# Substitutions in a nanobody against a DUF3859 protein

The target is a DUF3859 domain-containing protein from Marinifilaceae.

Target sequence: MNIKIVDYGICKAIGETKKDIVPGSTTGYFLLSDDMEFVEKTDVIHPTTGLSFGISYQFSQDSEEAKLVDFVCRIRHPKLVNPVTKEQFTETTEEKDCYSDELGYDFYTFELDWEMQLGEWIFEIIYDDQIMCSQTFTLKE

Starting nanobody, numbered sequentially along the chain: EVQLVESGGGLVQTGDSLRLSCAASGSVIKNNEPAWFRQAPGKQRELVARVTSDGGEAYADFAKVRFTISRDTAKQTVYLQMSSLRPEDTAVYYCAVKIYKKLYWGQGTQVTVSS

Predicted starting complex, target first:
Amino acid sequence: MNIKIVDYGICKAIGETKKDIVPGSTTGYFLLSDDMEFVEKTDVIHPTTGLSFGISYQFSQDSEEAKLVDFVCRIRHPKLVNPVTKEQFTETTEEKDCYSDELGYDFYTFELDWEMQLGEWIFEIIYDDQIMCSQTFTLKE
Amino acid sequence: EVQLVESGGGLVQTGDSLRLSCAASGSVIKNNEPAWFRQAPGKQRELVARVTSDGGEAYADFAKVRFTISRDTAKQTVYLQMSSLRPEDTAVYYCAVKIYKKLYWGQGTQVTVSS
């Protein structure tokens, strides 16, 4: 099983998004979207409220047989402190699945000022306890 | 809330046919990508068949010839027609639907194929 990044940069949801409440996560929720459009290929991000950025990726294997793949998306980032819970995070992780014949997406959307910490934001795809691919973004003013 | 209820499982003999049904709440089957999975004892859950985003169908290799996924959007029901059943097809069969890139699962129905 190989995983490769197909696109990265500034993106936006096609259609509606839904909040999935996840107690104990960085913000307490994840934003879910069926599809994302990449609007600018860049690894330099100037954060502002409502901006989304991330990666698309695809699993590859010798067979054209469709399979469901379970994996982890991890974003390593500068220290974030949730002002409500007082918890500190240097990474944000999400357990995900994807059909092997479809594109997967992993993205972060800035909704609150405390999330917009400058520095390196590293998106990683972890399969079978191994980092299979990664993309580094630099957040700056 | 998403609810999925499978039916039609049971004990059959090698060579028999069996049709599984999955009733879904709301407009879930019409608007989304339903699928069938199975899990044999001691094995990982595996995809059997699914409806693709373009409205087509995709199958696991073991299912391509013998199994057919279909749906009735008026009844909000997805089907798995299984033919030429073999003892290796013995498993719990699960209905699933993908909504906002998240899978929702039914409770499963047992299919047992005797020799």

All structures and binding effects here are computed predictions, and experiments might show something different.

## Round 1

Q: How does the starting nanobody respond to R50→M/K101→N/L103→W?

A: It ranks far lower, and no reliable complex is predicted. In the parent, R50 in CDR2 forms salt bridges with target D101 and E102. In CDR3, K101 hydrogen-bonds to target D34, and L103 rests on target L68. Removing positive charge from this acidic site may hurt, but the substitutions cannot be judged separately.

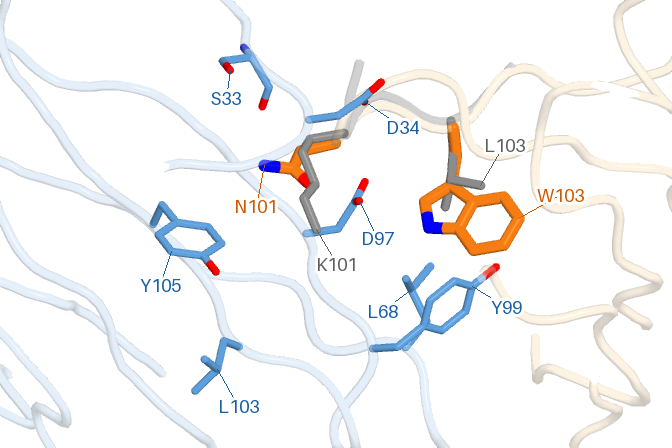
K101→N/L103→W overlaid on the parent's pose, with old side chains gray, new ones orange and target residues, including D34, L68 and Y105, blue. These views use one predicted model apiece and draw its polar contacts as dashes; only those that persist from model to model count as bonds in the text.

## Round 2

Q: What does K101→R do by itself?

A: It is predicted to be neutral, so the parent stays. Like lysine, arginine lies against target D34 and Y105 and hydrogen-bonds to the D34 backbone. It also reaches the backbone of target L103, but its own backbone bond to D34 is lost.

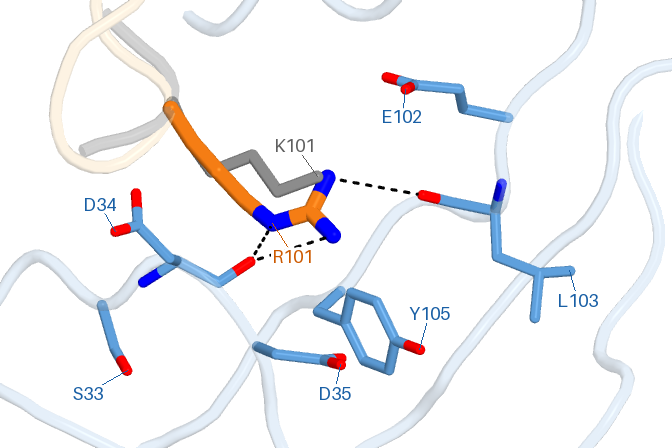
K101→R beside target D34, L103 and Y105.

## Round 3

Q: What about S53→H in CDR2?

A: The ranking is essentially unchanged, and serine remains. It only grazes target E102, and histidine finds no lasting contact.

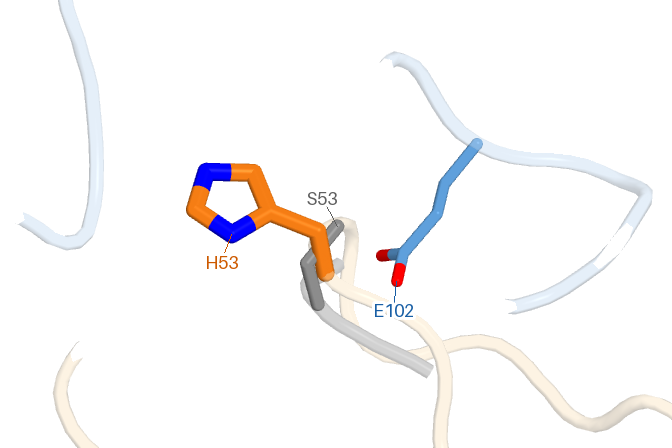
S53→H near target E102.

## Round 4

Q: How does R50→L/K98→V/Y100→F fare?

A: The calculation strongly disfavors it and cannot place the nanobody with confidence. The parent's R50 and K98 both touch target Y99 and pair with target E102, while its Y100 hydrogen-bonds to target E16. The new side chains lack the charges and the hydroxyl, a plausible combined cause.

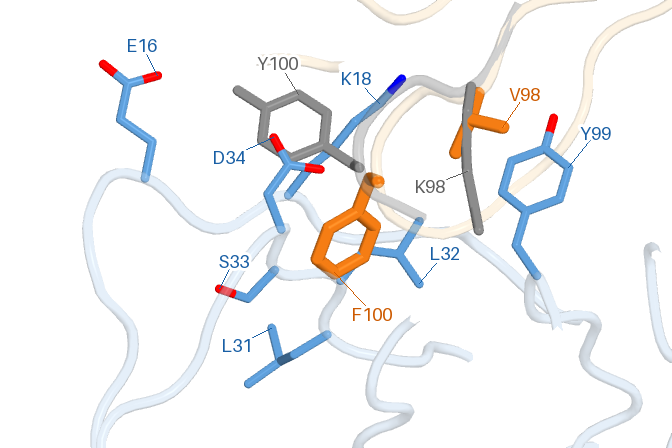
K98→V/Y100→F overlaid on the parent's pose near target E16, L32 and Y99.

## Round 5

Q: What follows from L103→Y alone?

A: It is predicted to be highly deleterious. The parent's leucine makes a hydrophobic contact with target L68. Tyrosine's size or polar hydroxyl may fit poorly there, but the modelled complex is too uncertain to tell.

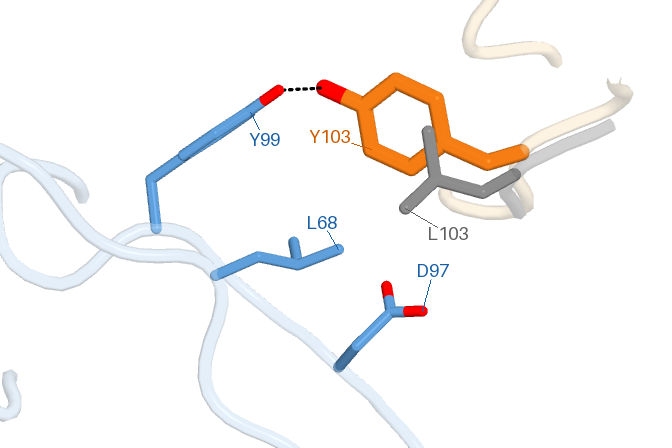
L103→Y near target L68, D97 and Y99.

## Round 6

Q: What is the effect of K98→R in CDR3?

A: It is computed to be favorable, and this variant becomes the parent. Arginine keeps lysine's contacts with target Y99 and E102, adding a salt bridge to target D97 and a hydrogen bond to that residue's backbone. Its broad guanidinium group probably helps it span both acids. Meanwhile, target E102 exchanges its salt bridge with binder R50 for one with binder K101.

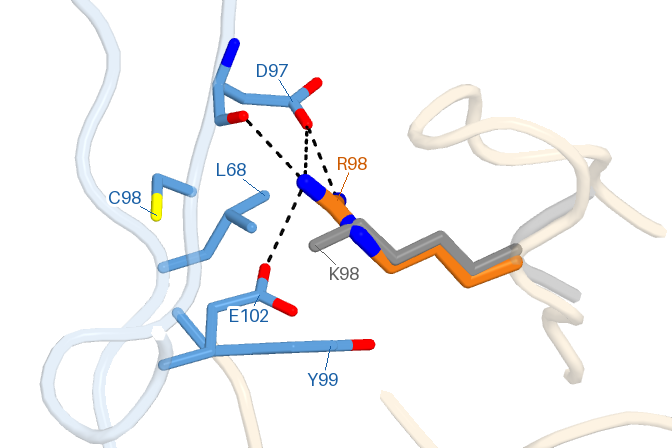
K98→R among target D97, Y99 and E102.

## Round 7

Q: With binder R98 in place, what does K101→R do?

A: It again ranks level with the parent and is not kept. Arginine gains packing against target Y105 and hydrogen bonds to the target backbone at D34 and L103, but gives up the salt bridge to target E102. These changes may cancel.

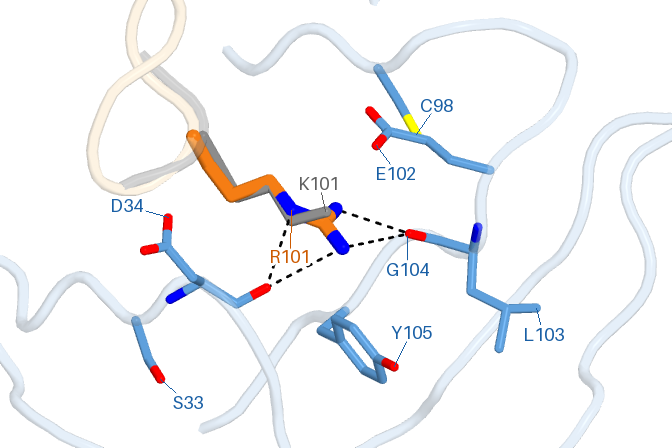
K101→R with target D34, E102, L103 and Y105.

## Round 8

Q: How does the calculation treat Y104→N in CDR3?

A: It shows no preference, so tyrosine stays. That residue merely brushes target K18 and asparagine makes no stable contact, so little seems to be at stake.

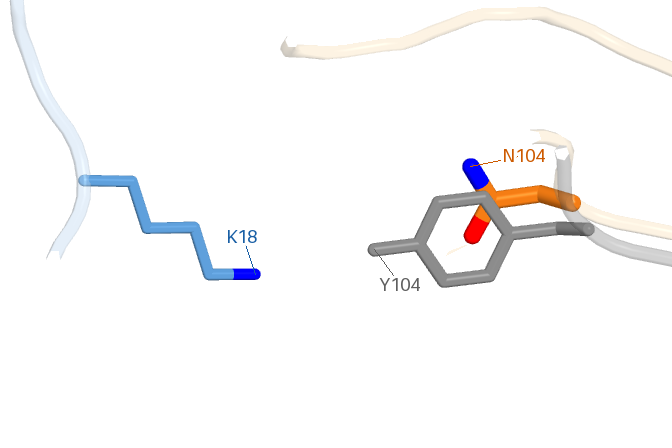
Y104→N near target K18.

## Round 9

Q: What happens with R50→L on its own?

A: The variant is expected to be a much weaker binder, with no dependable binding geometry. R50 lies against target Y99 and forms a salt bridge with target D101. Leucine is shorter and uncharged, which suggests that hydrophobicity alone is not enough here.

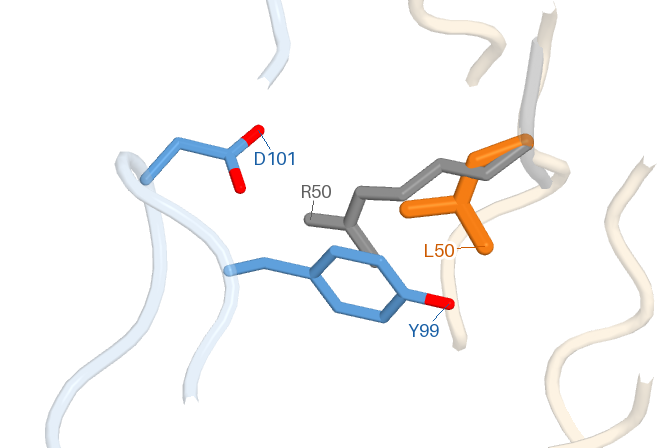
R50→L overlaid on the parent's pose beside target Y99 and D101.

## Round 10

Q: Where does R50→Y/Y59→D/I99→V rank?

A: It ranks far lower, and its placement is uncertain. Tyrosine cannot reproduce the salt bridge from binder R50 to target D101. The parent's Y59 bonds to target A66 backbone to backbone, and its I99 only skims target D34. Round 9 makes arginine's loss the leading suspect, though the others may contribute.

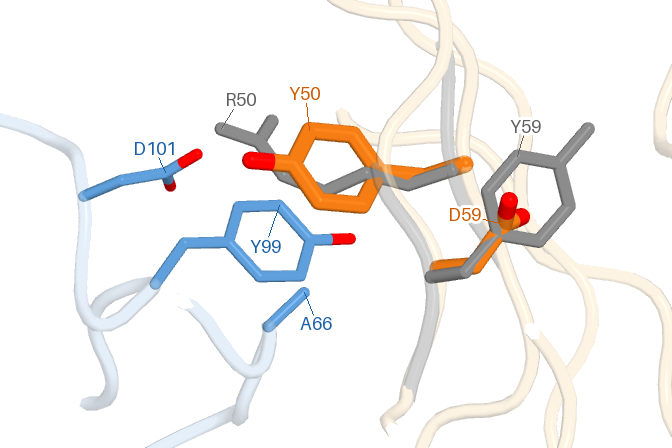
R50→Y/Y59→D overlaid on the parent's pose near target A66, Y99 and D101.

## Round 11

Q: What comes of R50→K/R98→Y/L103→W?

A: The set is computed to be very unfavorable and yields no trustworthy complex. Lysine preserves the charge at binder position 50, but tyrosine cannot form R98's salt bridges to target D97 and E102, and tryptophan may crowd target L68. Whether lysine alone could replace R50 remains open.

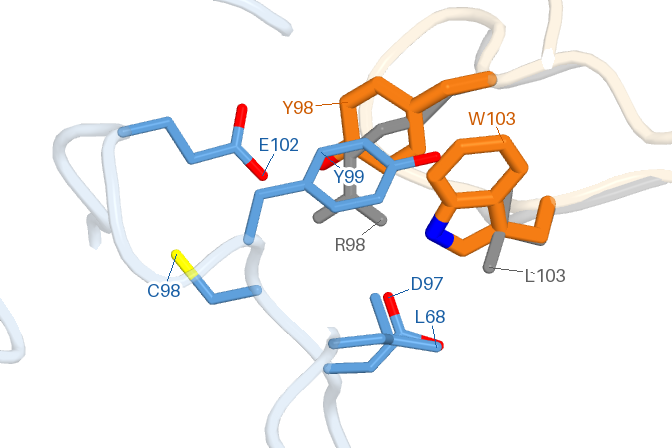
R98→Y/L103→W overlaid on the parent's pose near target L68, D97, Y99 and E102.

## Round 12

Q: How does G55→D/R98→K/K101→R compare with the parent?

A: It is disfavored by the calculation. Binder K98 retains target D97 and Y99 but loses the E102 salt bridge and the D97 backbone bond. Binder R101 leaves target D34 for S33 and the Y105 backbone, close to the target's positive K96. Binder position 55 stays out of contact. Undoing round 6 probably explains part of the decline.

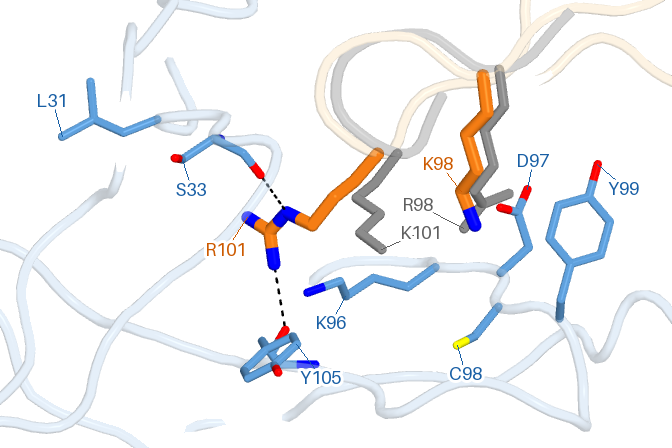
R98→K/K101→R among target S33, K96, D97, Y99 and Y105.

## Round 13

Q: What does A35→V in CDR1 bring?

A: It is predicted to be deleterious, so alanine stays. Either residue makes only glancing contact with target Y99. Binder L47 loses target K67 while binder K101 gains target Y105, but these shifts do not clearly explain the result.

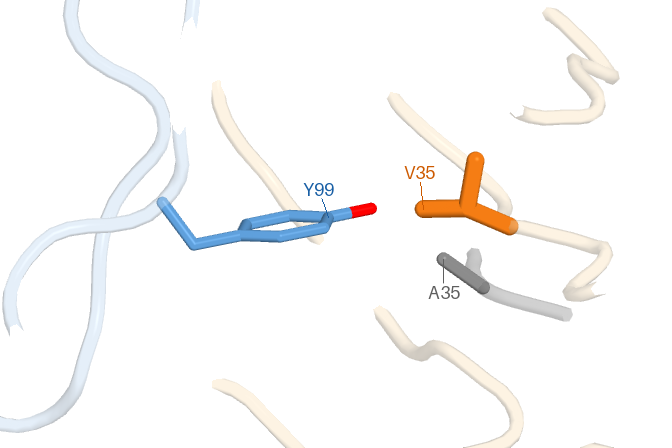
A35→V beside target Y99.

## Round 14

Q: What is predicted for R50→P/R98→L/Y100→H?

A: A much weaker binder is expected, without a well-defined complex. Both arginines that pair with target D97, D101 and E102 disappear, as does the tyrosine lying across target T17, K18, L32 and S33. Proline may also distort the nanobody's backbone, though no single cause is isolated.

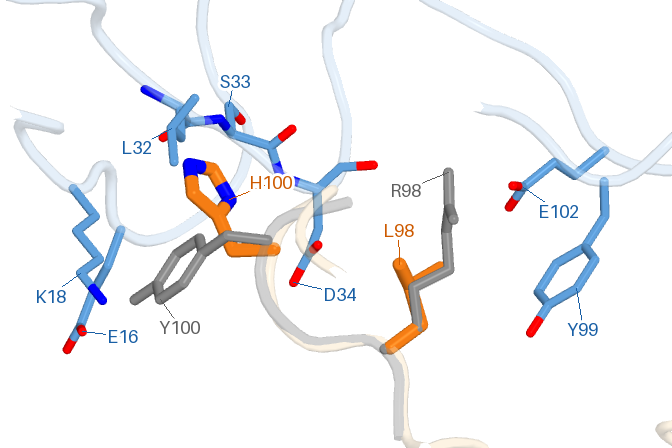
R98→L/Y100→H overlaid on the parent's pose near target K18, L32, Y99 and E102.

## Round 15

Q: How does S53→P/K101→R/L103→F fare?

A: It ranks higher and becomes the parent. Binder F103 extends leucine's contact with target L68 to D97 and Y99. Binder R101 keeps the salt bridge to target E102 while adding target Y105 and bonds to the target backbone at D34 and L103. Binder position 53 remains out of contact. Elsewhere, binder W105 meets target L68, while bonds to the target backbone at A66 and D97 are lost.

Since K101→R alone is neutral, phenylalanine's wider packing is a plausible contributor, although it is never tested alone. The contrast with round 5 may reflect tyrosine's hydroxyl or the different surrounding residues.

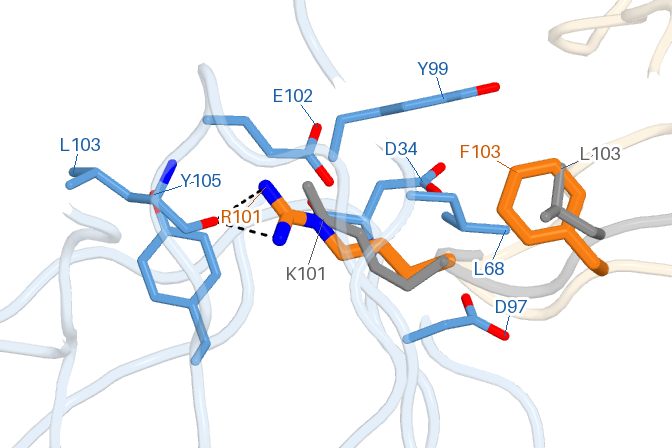
K101→R/L103→F among target D34, L68, D97, Y99 and E102.

## Round 16

Q: What is the effect of A58→E in CDR2?

A: The calculation favors it, and it is carried forward. Alanine has no persistent target contact, and glutamate sits near target D101, where like charges should repel. The contacts do not explain this gain.

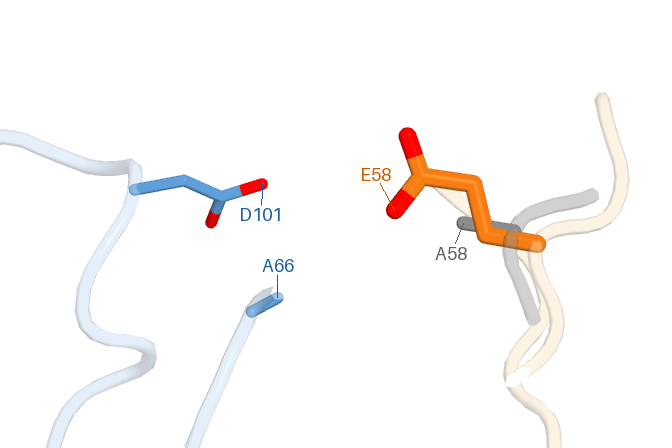
A58→E near target A66 and D101.

## Round 17

Q: What about N31→D/G55→D/E57→I, across CDR1 and CDR2?

A: The combination is predicted to be neutral and is not kept. None of these positions holds a target contact before or after, which may be why their charges matter little.

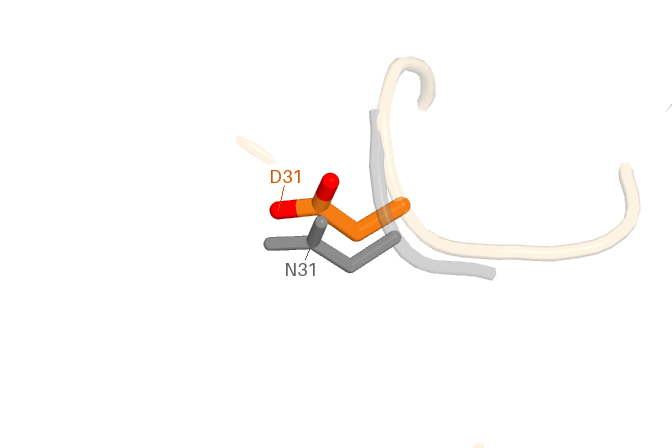
N31→D, with no target residue close enough to draw.

## Round 18

Q: How does G56→I in CDR2 compare?

A: It ranks about the same, and the parent stands. Neither glycine nor isoleucine steadily engages the target.

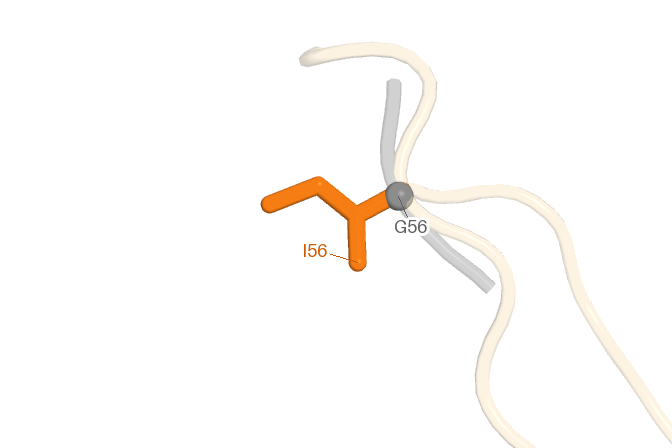
G56→I, with no target residue near enough to show.

## What the predictions favor

The best design comes from round 16. It carries S53→P/A58→E/K98→R/K101→R/L103→F, ranks far higher than the start and has a confidently predicted interface.

Final sequence: EVQLVESGGGLVQTGDSLRLSCAASGSVIKNNEPAWFRQAPGKQRELVARVTPDGGEEYADFAKVRFTISRDTAKQTVYLQMSSLRPEDTAVYYCAVRIYRKFYWGQGTQVTVSS

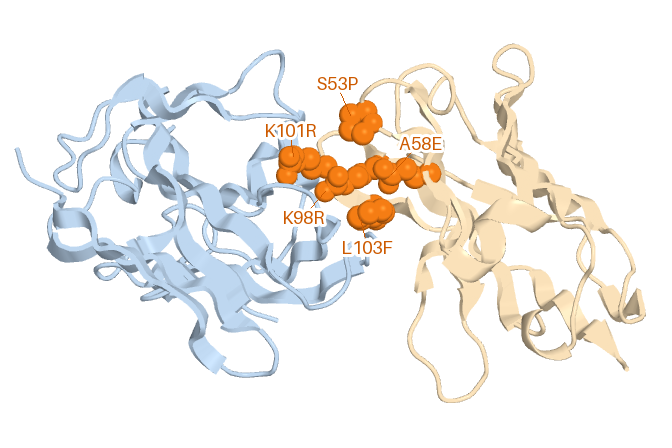
The final complex, with the target pale blue, the nanobody pale orange and side chains that differ from the start as orange spheres.

The predictions favor long, positive side chains facing the acids around target Y99. Binder R50 and R98 both lie against that ring and, in the final design, pair with target D101 and E102 respectively. Arginine outranks lysine at binder position 98, whereas either serves at 101, beside target D34. Binder K102, never varied, pairs with target D20.

Hydrophobic and aromatic packing completes the modelled interface. Binder F37, L47, F103 and W105 together cover target L68 and Y99, while binder Y100 spans target E16 to K18, L32 and S33. Glutamate is favored at binder position 58, for unclear reasons.

The calculations argue against leucine at binder position 50, tyrosine at 103, valine at 35, and combinations that strip positive charge from 50 or 98. Substitutions confined to the peripheral positions 31, 53, 55 to 57 and 104 make little predicted difference.